Substitutions in a nanobody designed against a DUF2969 domain-containing protein

The target was a DUF2969 domain-containing protein.

Target sequence: MSKKLENIDIEVNELKGKNLPTWEVIIPNKKSIGLIEKVEGRYRATTSKTSNVLFANSLESSINDLLSYFTLHEK

Starting nanobody, numbered sequentially rather than by an antibody scheme: QLQLVESGGGLVQAGGSMRLSCAASGSISPDVSGWHRQAPGKQRELVAAIKDGETNYDDSVKGRFTISRDNTKNTVYLQMNSLKVEDTAVYYCARYVFALFRIFTYWGQGTQVTVSS

Here is the predicted structure of the unmutated complex.
């Protein structure tokens, strides 16, 4: 028997003034979990706490990589 | 929706072993799964988490607890060895599903584990 479903909304904000298209992924209380840069058609995610680098072929997959890292290691 | 059924808790002597199970029913396959625990008067804390074979453990349980997943049964397990009195807590299964811009967390009902000296 499961308990209540809970959810966390995330924000993905494009940052201005960067050399590459760049997004920041934020969870509640303005805590950044990482940055995503578009590099030559691929997406390079860097985790905020540990600076781990994860590559993906789409922004959605890159966001999911950061969420996986956060829930696995930091939540 | 995802429904969770936890099992395996109870009373055990210090030094003993116990395995918890968390079966998920439904068509959704969680992205990350884990176990949290809450001791009396304390906040719920992460014990172990797993994604595709990658694992993470709280320092207090490393080397004693093992998390694993059986994808054919959509079930995650926590094998607890060398149990100590301080492991006494309610253990909650957590299953995480990611959708665009949201993390959905499904919690189990909680399973009491009591370790007697």

All structures and binding changes were computational predictions, not measurements.

Trial 1 made the binder substitution Phe98Arg in CDR3, where the phenylalanine lay against target Leu67, Ser68 and Thr71. Introducing it gave much looser predicted binding than the starting design, the initial reference. No reliable complex emerged, but a charged side chain probably suited this partly nonpolar helical surface poorly.

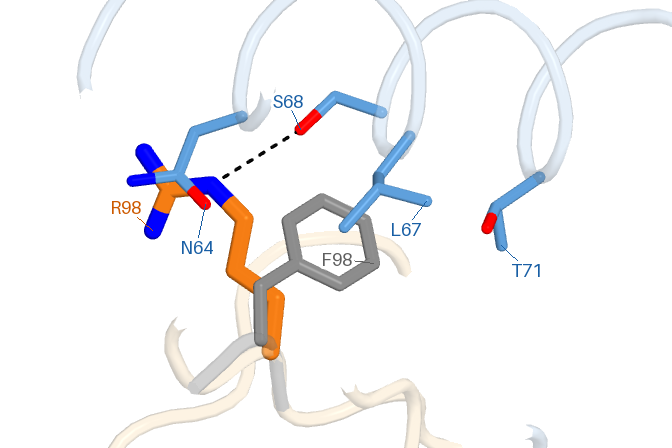
Phe98Arg is shown with the old side chain gray, the new one orange, and target Asn64, Leu67, Ser68 and Thr71 blue. These views use one predicted model apiece and draw its polar contacts as dashes; the text follows the consensus of the predictions, so the two can differ.

Trial 2 tested Ser33Asp at a CDR1 position without persistent target contact. Predicted association was on par with the reference, which was retained. Aspartate likewise found no partner, which may explain the indifference.

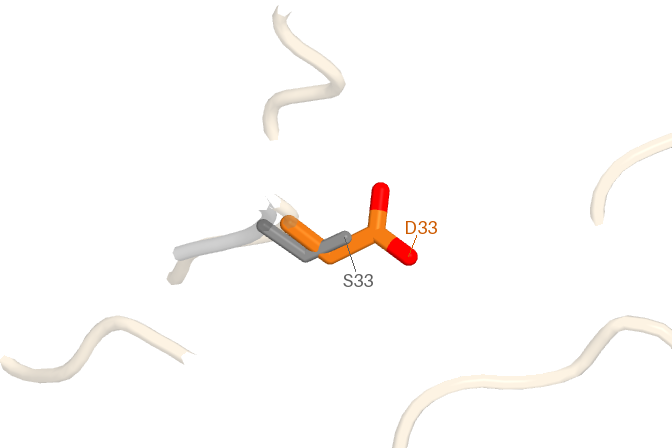
Ser33Asp is shown with no target residue near enough to draw.

Trial 3 introduced Thr105Ile in CDR3, where threonine shared a backbone hydrogen bond with target Glu6. The substitution appeared favorable to modelled binding and entered the reference. Isoleucine kept the bond and added packing against target Ile8, suggesting that a larger nonpolar side chain better complemented this strand.

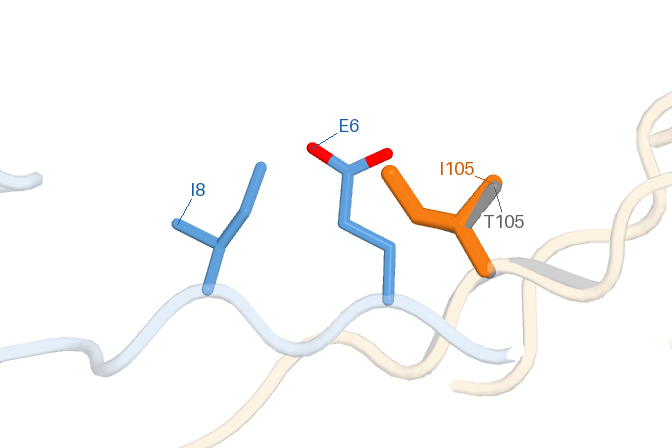
Thr105Ile is shown beside target Glu6 and Ile8.

Trial 4 combined Ala99Glu + Phe104Leu in CDR3. Ala99 had no stable contact, while Phe104 rested on target Leu5 and Asn7. The variant was predicted to bind about as well as the reference and was not kept. Glu99 remained unengaged, and Leu104 touched only target Asn7. Binder Lys51 gained a hydrogen bond to target Ser68, while binder Arg102 lost its salt bridge to target Asp9, so gains and losses may have cancelled.

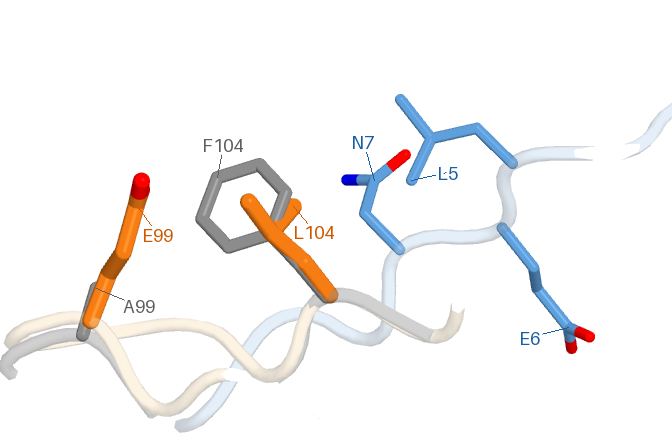
Ala99Glu + Phe104Leu is shown with target Leu5, Glu6 and Asn7.

Trial 5 made Leu100Phe in CDR3, where leucine grazed target Glu60. Afterward, computed affinity was about the same, and the reference stood. The ring packed against Glu60, but nonpolar contact with a charged residue probably offered little.

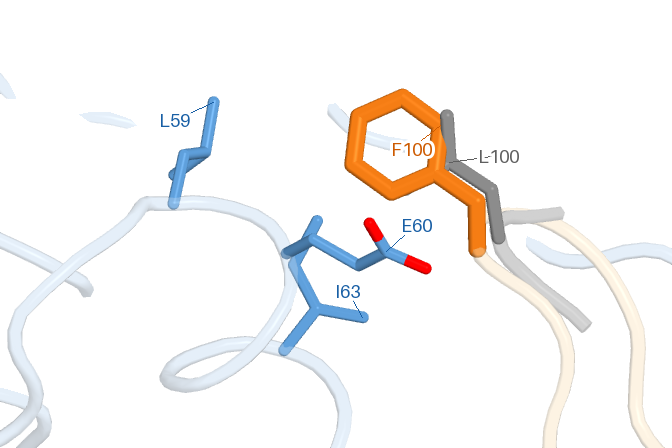
Leu100Phe is shown near target Leu59, Glu60 and Ile63.

Trial 6 combined Asn56Gly + Phe104Leu. Asn56, in CDR2, contacted target Leu72 and His73 and hydrogen-bonded to the Leu72 backbone; Phe104 touched target Leu5 and Asn7. The model expected improved binding, and both substitutions were carried forward. Gly56 only brushed target Leu72, and Leu104 retained target Asn7. Elsewhere, binder Asp31 and Lys51 gained hydrogen bonds to target Asn64, and Lys51 another to target Ser68. Smaller side chains may have let the loops settle against the helix, although neither substitution was tested alone.

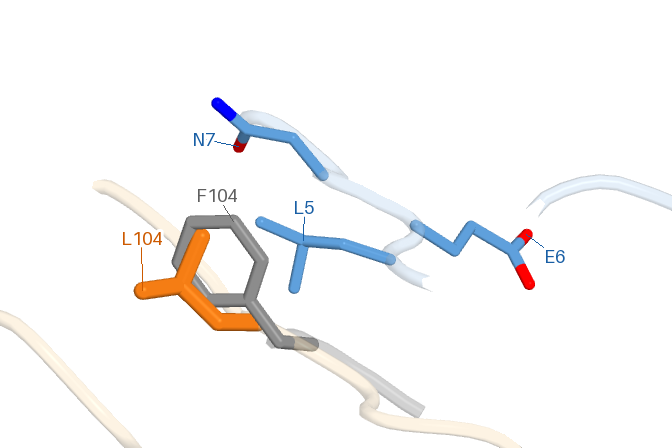
Phe104Leu is shown beside target Leu5, Glu6 and Asn7.

Trial 7 tested Asp31Thr + Arg102Phe. Asp31, in CDR1, hydrogen-bonded to target Asn64, while Arg102, in CDR3, skimmed the target from Asn7 to Ile10. Introducing the pair loosened predicted binding, and it was dropped. Both new residues made only marginal contact, and neither Thr31 nor binder Lys51 bonded to target Asn64. That polar loss plausibly outweighed packing gained elsewhere.

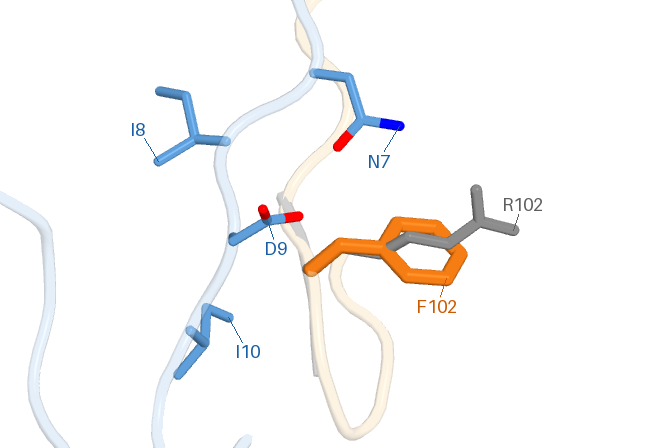
Arg102Phe is shown with target Asn7, Ile8, Asp9 and Ile10.

Trial 8 made Glu54Lys + Gly56Phe in CDR2. Glu54 lay against target Leu72 and His73, hydrogen-bonding to the latter, while Gly56 scarcely reached Leu72. Modelled association was strongly disfavored relative to the reference, which was retained. Phe56 packed against both target residues, but Lys54 disengaged and both bonds to target Asn64 disappeared. The charge reversal, the added bulk or both could have been responsible.

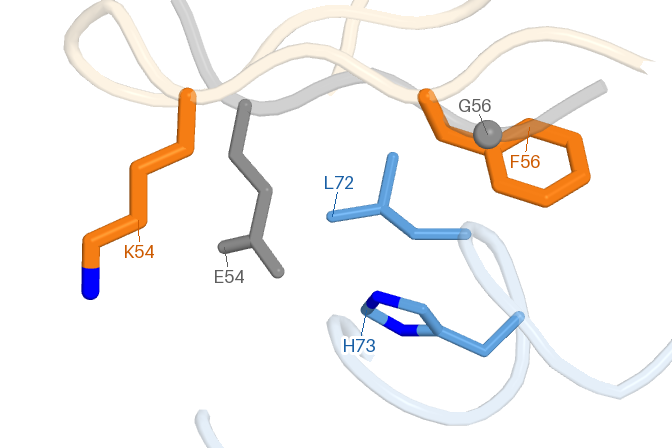
Glu54Lys + Gly56Phe is shown beside target Leu72 and His73.

Trial 9 combined Tyr57His + Phe98Ser. Tyr57, in CDR2, lightly touched target Leu72, and Phe98 covered target Asn64, Leu67 and Ser68. The pair appeared highly unfavorable to predicted binding and was discarded. The binder could not be placed with confidence, leaving its contacts unknown. Loss of the Phe98 ring was the likelier cause, given trial 1.

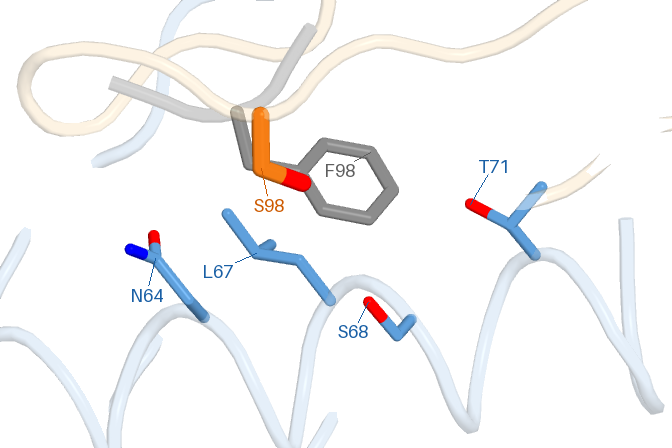
Phe98Ser is shown with target Asn64, Leu67, Ser68 and Thr71.

Trial 10 introduced Phe101Trp + Ile103Ser in CDR3. Phe101 paired with the backbone of target Ile10 and touched target Val12. Ile103 paired with the backbone of target Ile8 and nestled among target Ile8, Ile10 and Leu67. The variant was predicted to be a poorer binder and was set aside. Trp101 lost persistent contact, while Ser103 kept only its bond and packing with target Ile8. Tryptophan may have been too bulky, and serine too small and polar to bridge strand and helix.

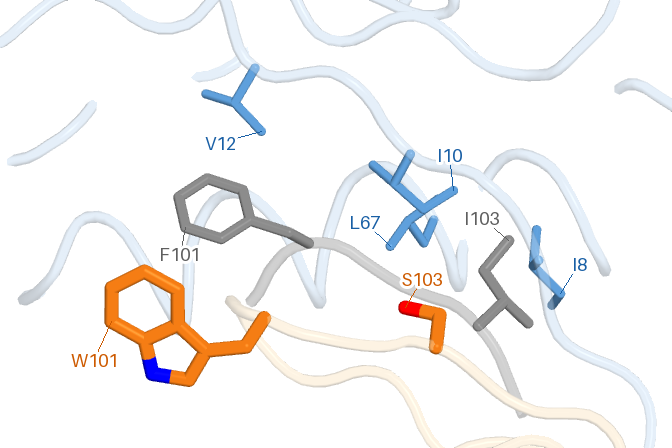
Phe101Trp + Ile103Ser is shown with target Ile8, Ile10, Val12 and Leu67.

Trial 11 tested Val32Trp + Leu100Met. Val32, in CDR1, sat against target Ser68 and Thr71, and Leu100 now rested on target Glu60. After these substitutions, computed affinity was far lower, and the reference stood. Trp32 contacted target Leu67 and Thr71, Met100 had no lasting partner, and binder Asp31 lost its bond to target Asn64. The large indole may have displaced neighboring binder residues from the helix, though its effect was not isolated.

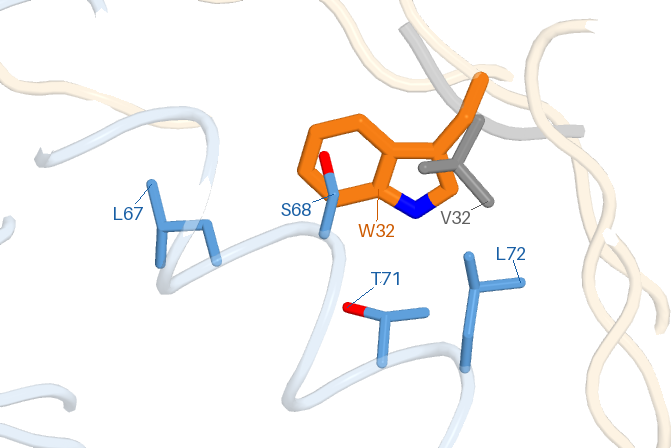
Val32Trp is shown near target Leu67, Ser68, Thr71 and Leu72.

Trial 12 combined Ala99Pro + Phe101Tyr. Ala99 lacked stable contact, while Phe101 bonded to the backbone of target Ile10 and touched target Val12. Given this pair, the model expected improved binding, and the variant became the reference. Pro99 stayed unengaged and Tyr101 preserved both interactions, so the contacts did not explain the gain. Proline might have stiffened the loop in a suitable shape.

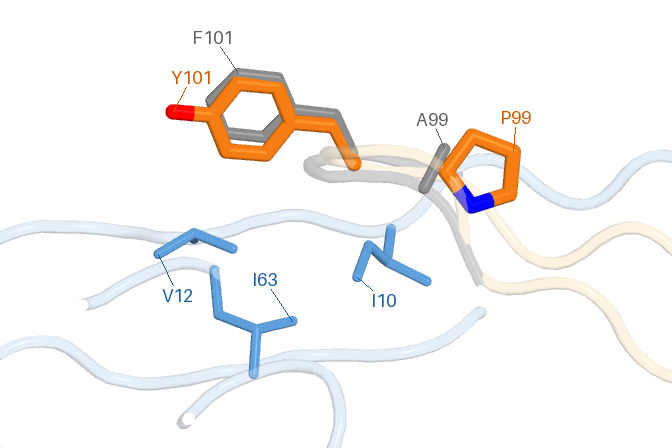
Ala99Pro + Phe101Tyr is shown with target Ile10, Val12 and Ile63.

Trial 13 made Ala49Ile in CDR2, where alanine abutted target Leu72. Introducing it gave much looser predicted binding, and it was not kept. Isoleucine reached target Thr71 as well as Leu72, but binder Val32 lost contact with Thr71 and both bonds to target Asn64 vanished. The site apparently had little room for more than a methyl group.

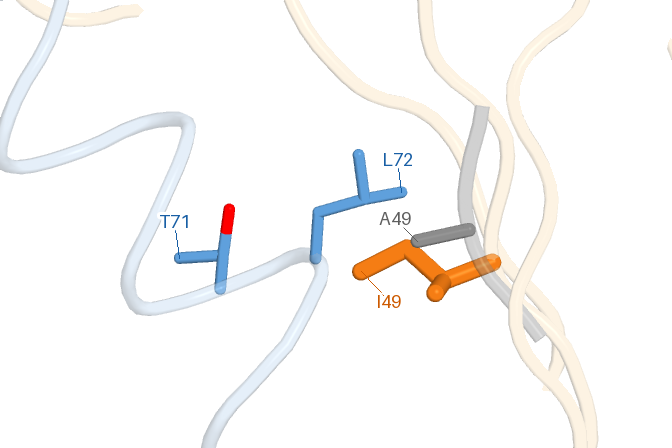
Ala49Ile is shown beside target Thr71 and Leu72.

Trial 14 tested Glu54Tyr + Leu104Tyr. Glu54 touched target Leu72 and hydrogen-bonded to target His73, while Leu104 contacted target Asn7. Predicted association was strongly disfavored, leaving the reference unchanged. Tyr54 merely grazed target Leu72, whereas Tyr104 added contact with target Leu5. As in trial 8, losing the bond to target His73 was a plausible cause, although both trials included a second substitution.

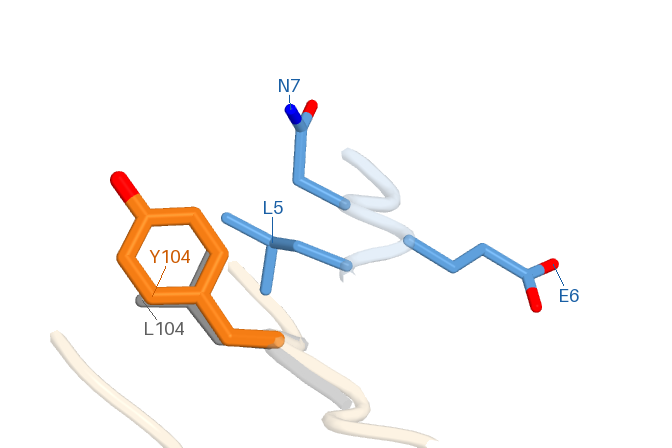
Leu104Tyr is shown with target Leu5, Glu6 and Asn7.

Trial 15 combined Phe98Ser + Arg102Leu. Phe98 lay on target Leu67 and Ser68, while Arg102 made glancing contact with target Asn7 through Ile10 and Leu67. The pair appeared very unfavorable to modelled binding and was dropped. No dependable arrangement was obtained, as with every replacement of Phe98, again implicating loss of that ring.

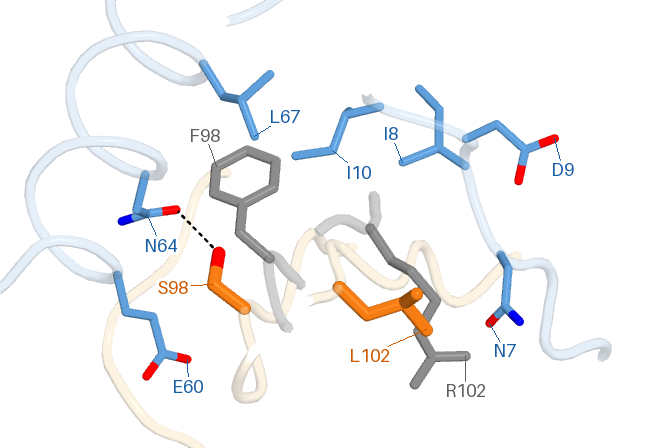
Phe98Ser + Arg102Leu is shown with target Asn7 through Ile10, Glu60, Asn64 and Leu67.

Trial 16 introduced Asp31Glu + Gly56Asn. Asp31 hydrogen-bonded to target Asn64, and Gly56 brushed target Leu72 and His73. The variant was predicted to be on par with the reference and was not adopted. Glu31 preserved the bond and Asn56 regained one to the target Leu72 backbone, but binder Lys51 lost its bond to target Asn64, suggesting a roughly even exchange.

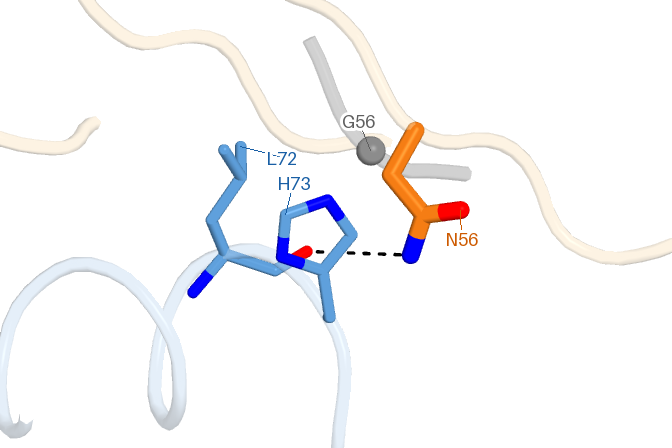
Gly56Asn is shown beside target Leu72 and His73.

The best design was the reference from trial 12, carrying Asn56Gly + Ala99Pro + Phe101Tyr + Phe104Leu + Thr105Ile. Its interface was confidently modelled, and its predicted binding was far better than that of the starting design.

Final sequence: QLQLVESGGGLVQAGGSMRLSCAASGSISPDVSGWHRQAPGKQRELVAAIKDGETGYDDSVKGRFTISRDNTKNTVYLQMNSLKVEDTAVYYCARYVFPLYRILIYWGQGTQVTVSS

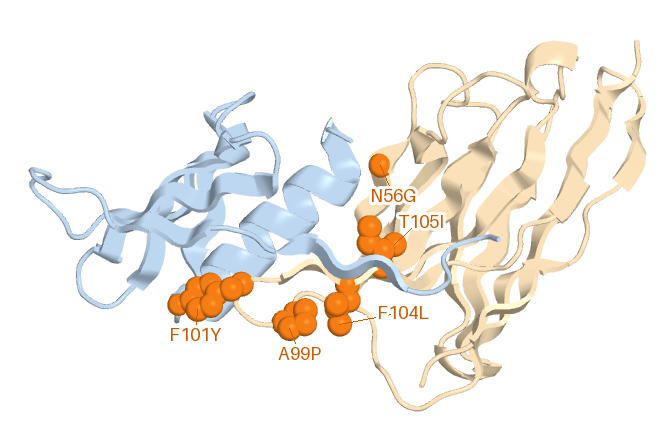
The final complex is shown with the target pale blue, the binder pale orange and the substituted side chains as orange spheres.

Overall, the predictions favored a binder whose residues 101, 103 and 105 paired with the backbone of target Ile10, Ile8 and Glu6, respectively. The preferred side chains were a single aromatic ring at 101 and isoleucine at 103 and 105, with Phe98 covering the target helix at Leu67 and Ser68. Along that helix, they favored compact binder residues at 32 and 49, an acidic residue at 31 and lysine at 51 facing target Asn64, and glutamate at 54 facing target His73. Binder Gly56 with Leu104, and Pro99 with Tyr101, were supported only as pairs. The changes to avoid were charged or small polar replacements of binder Phe98, added bulk at 49 and probably 32, and extra packing that came at the cost of hydrogen bonds to target Asn64 or His73.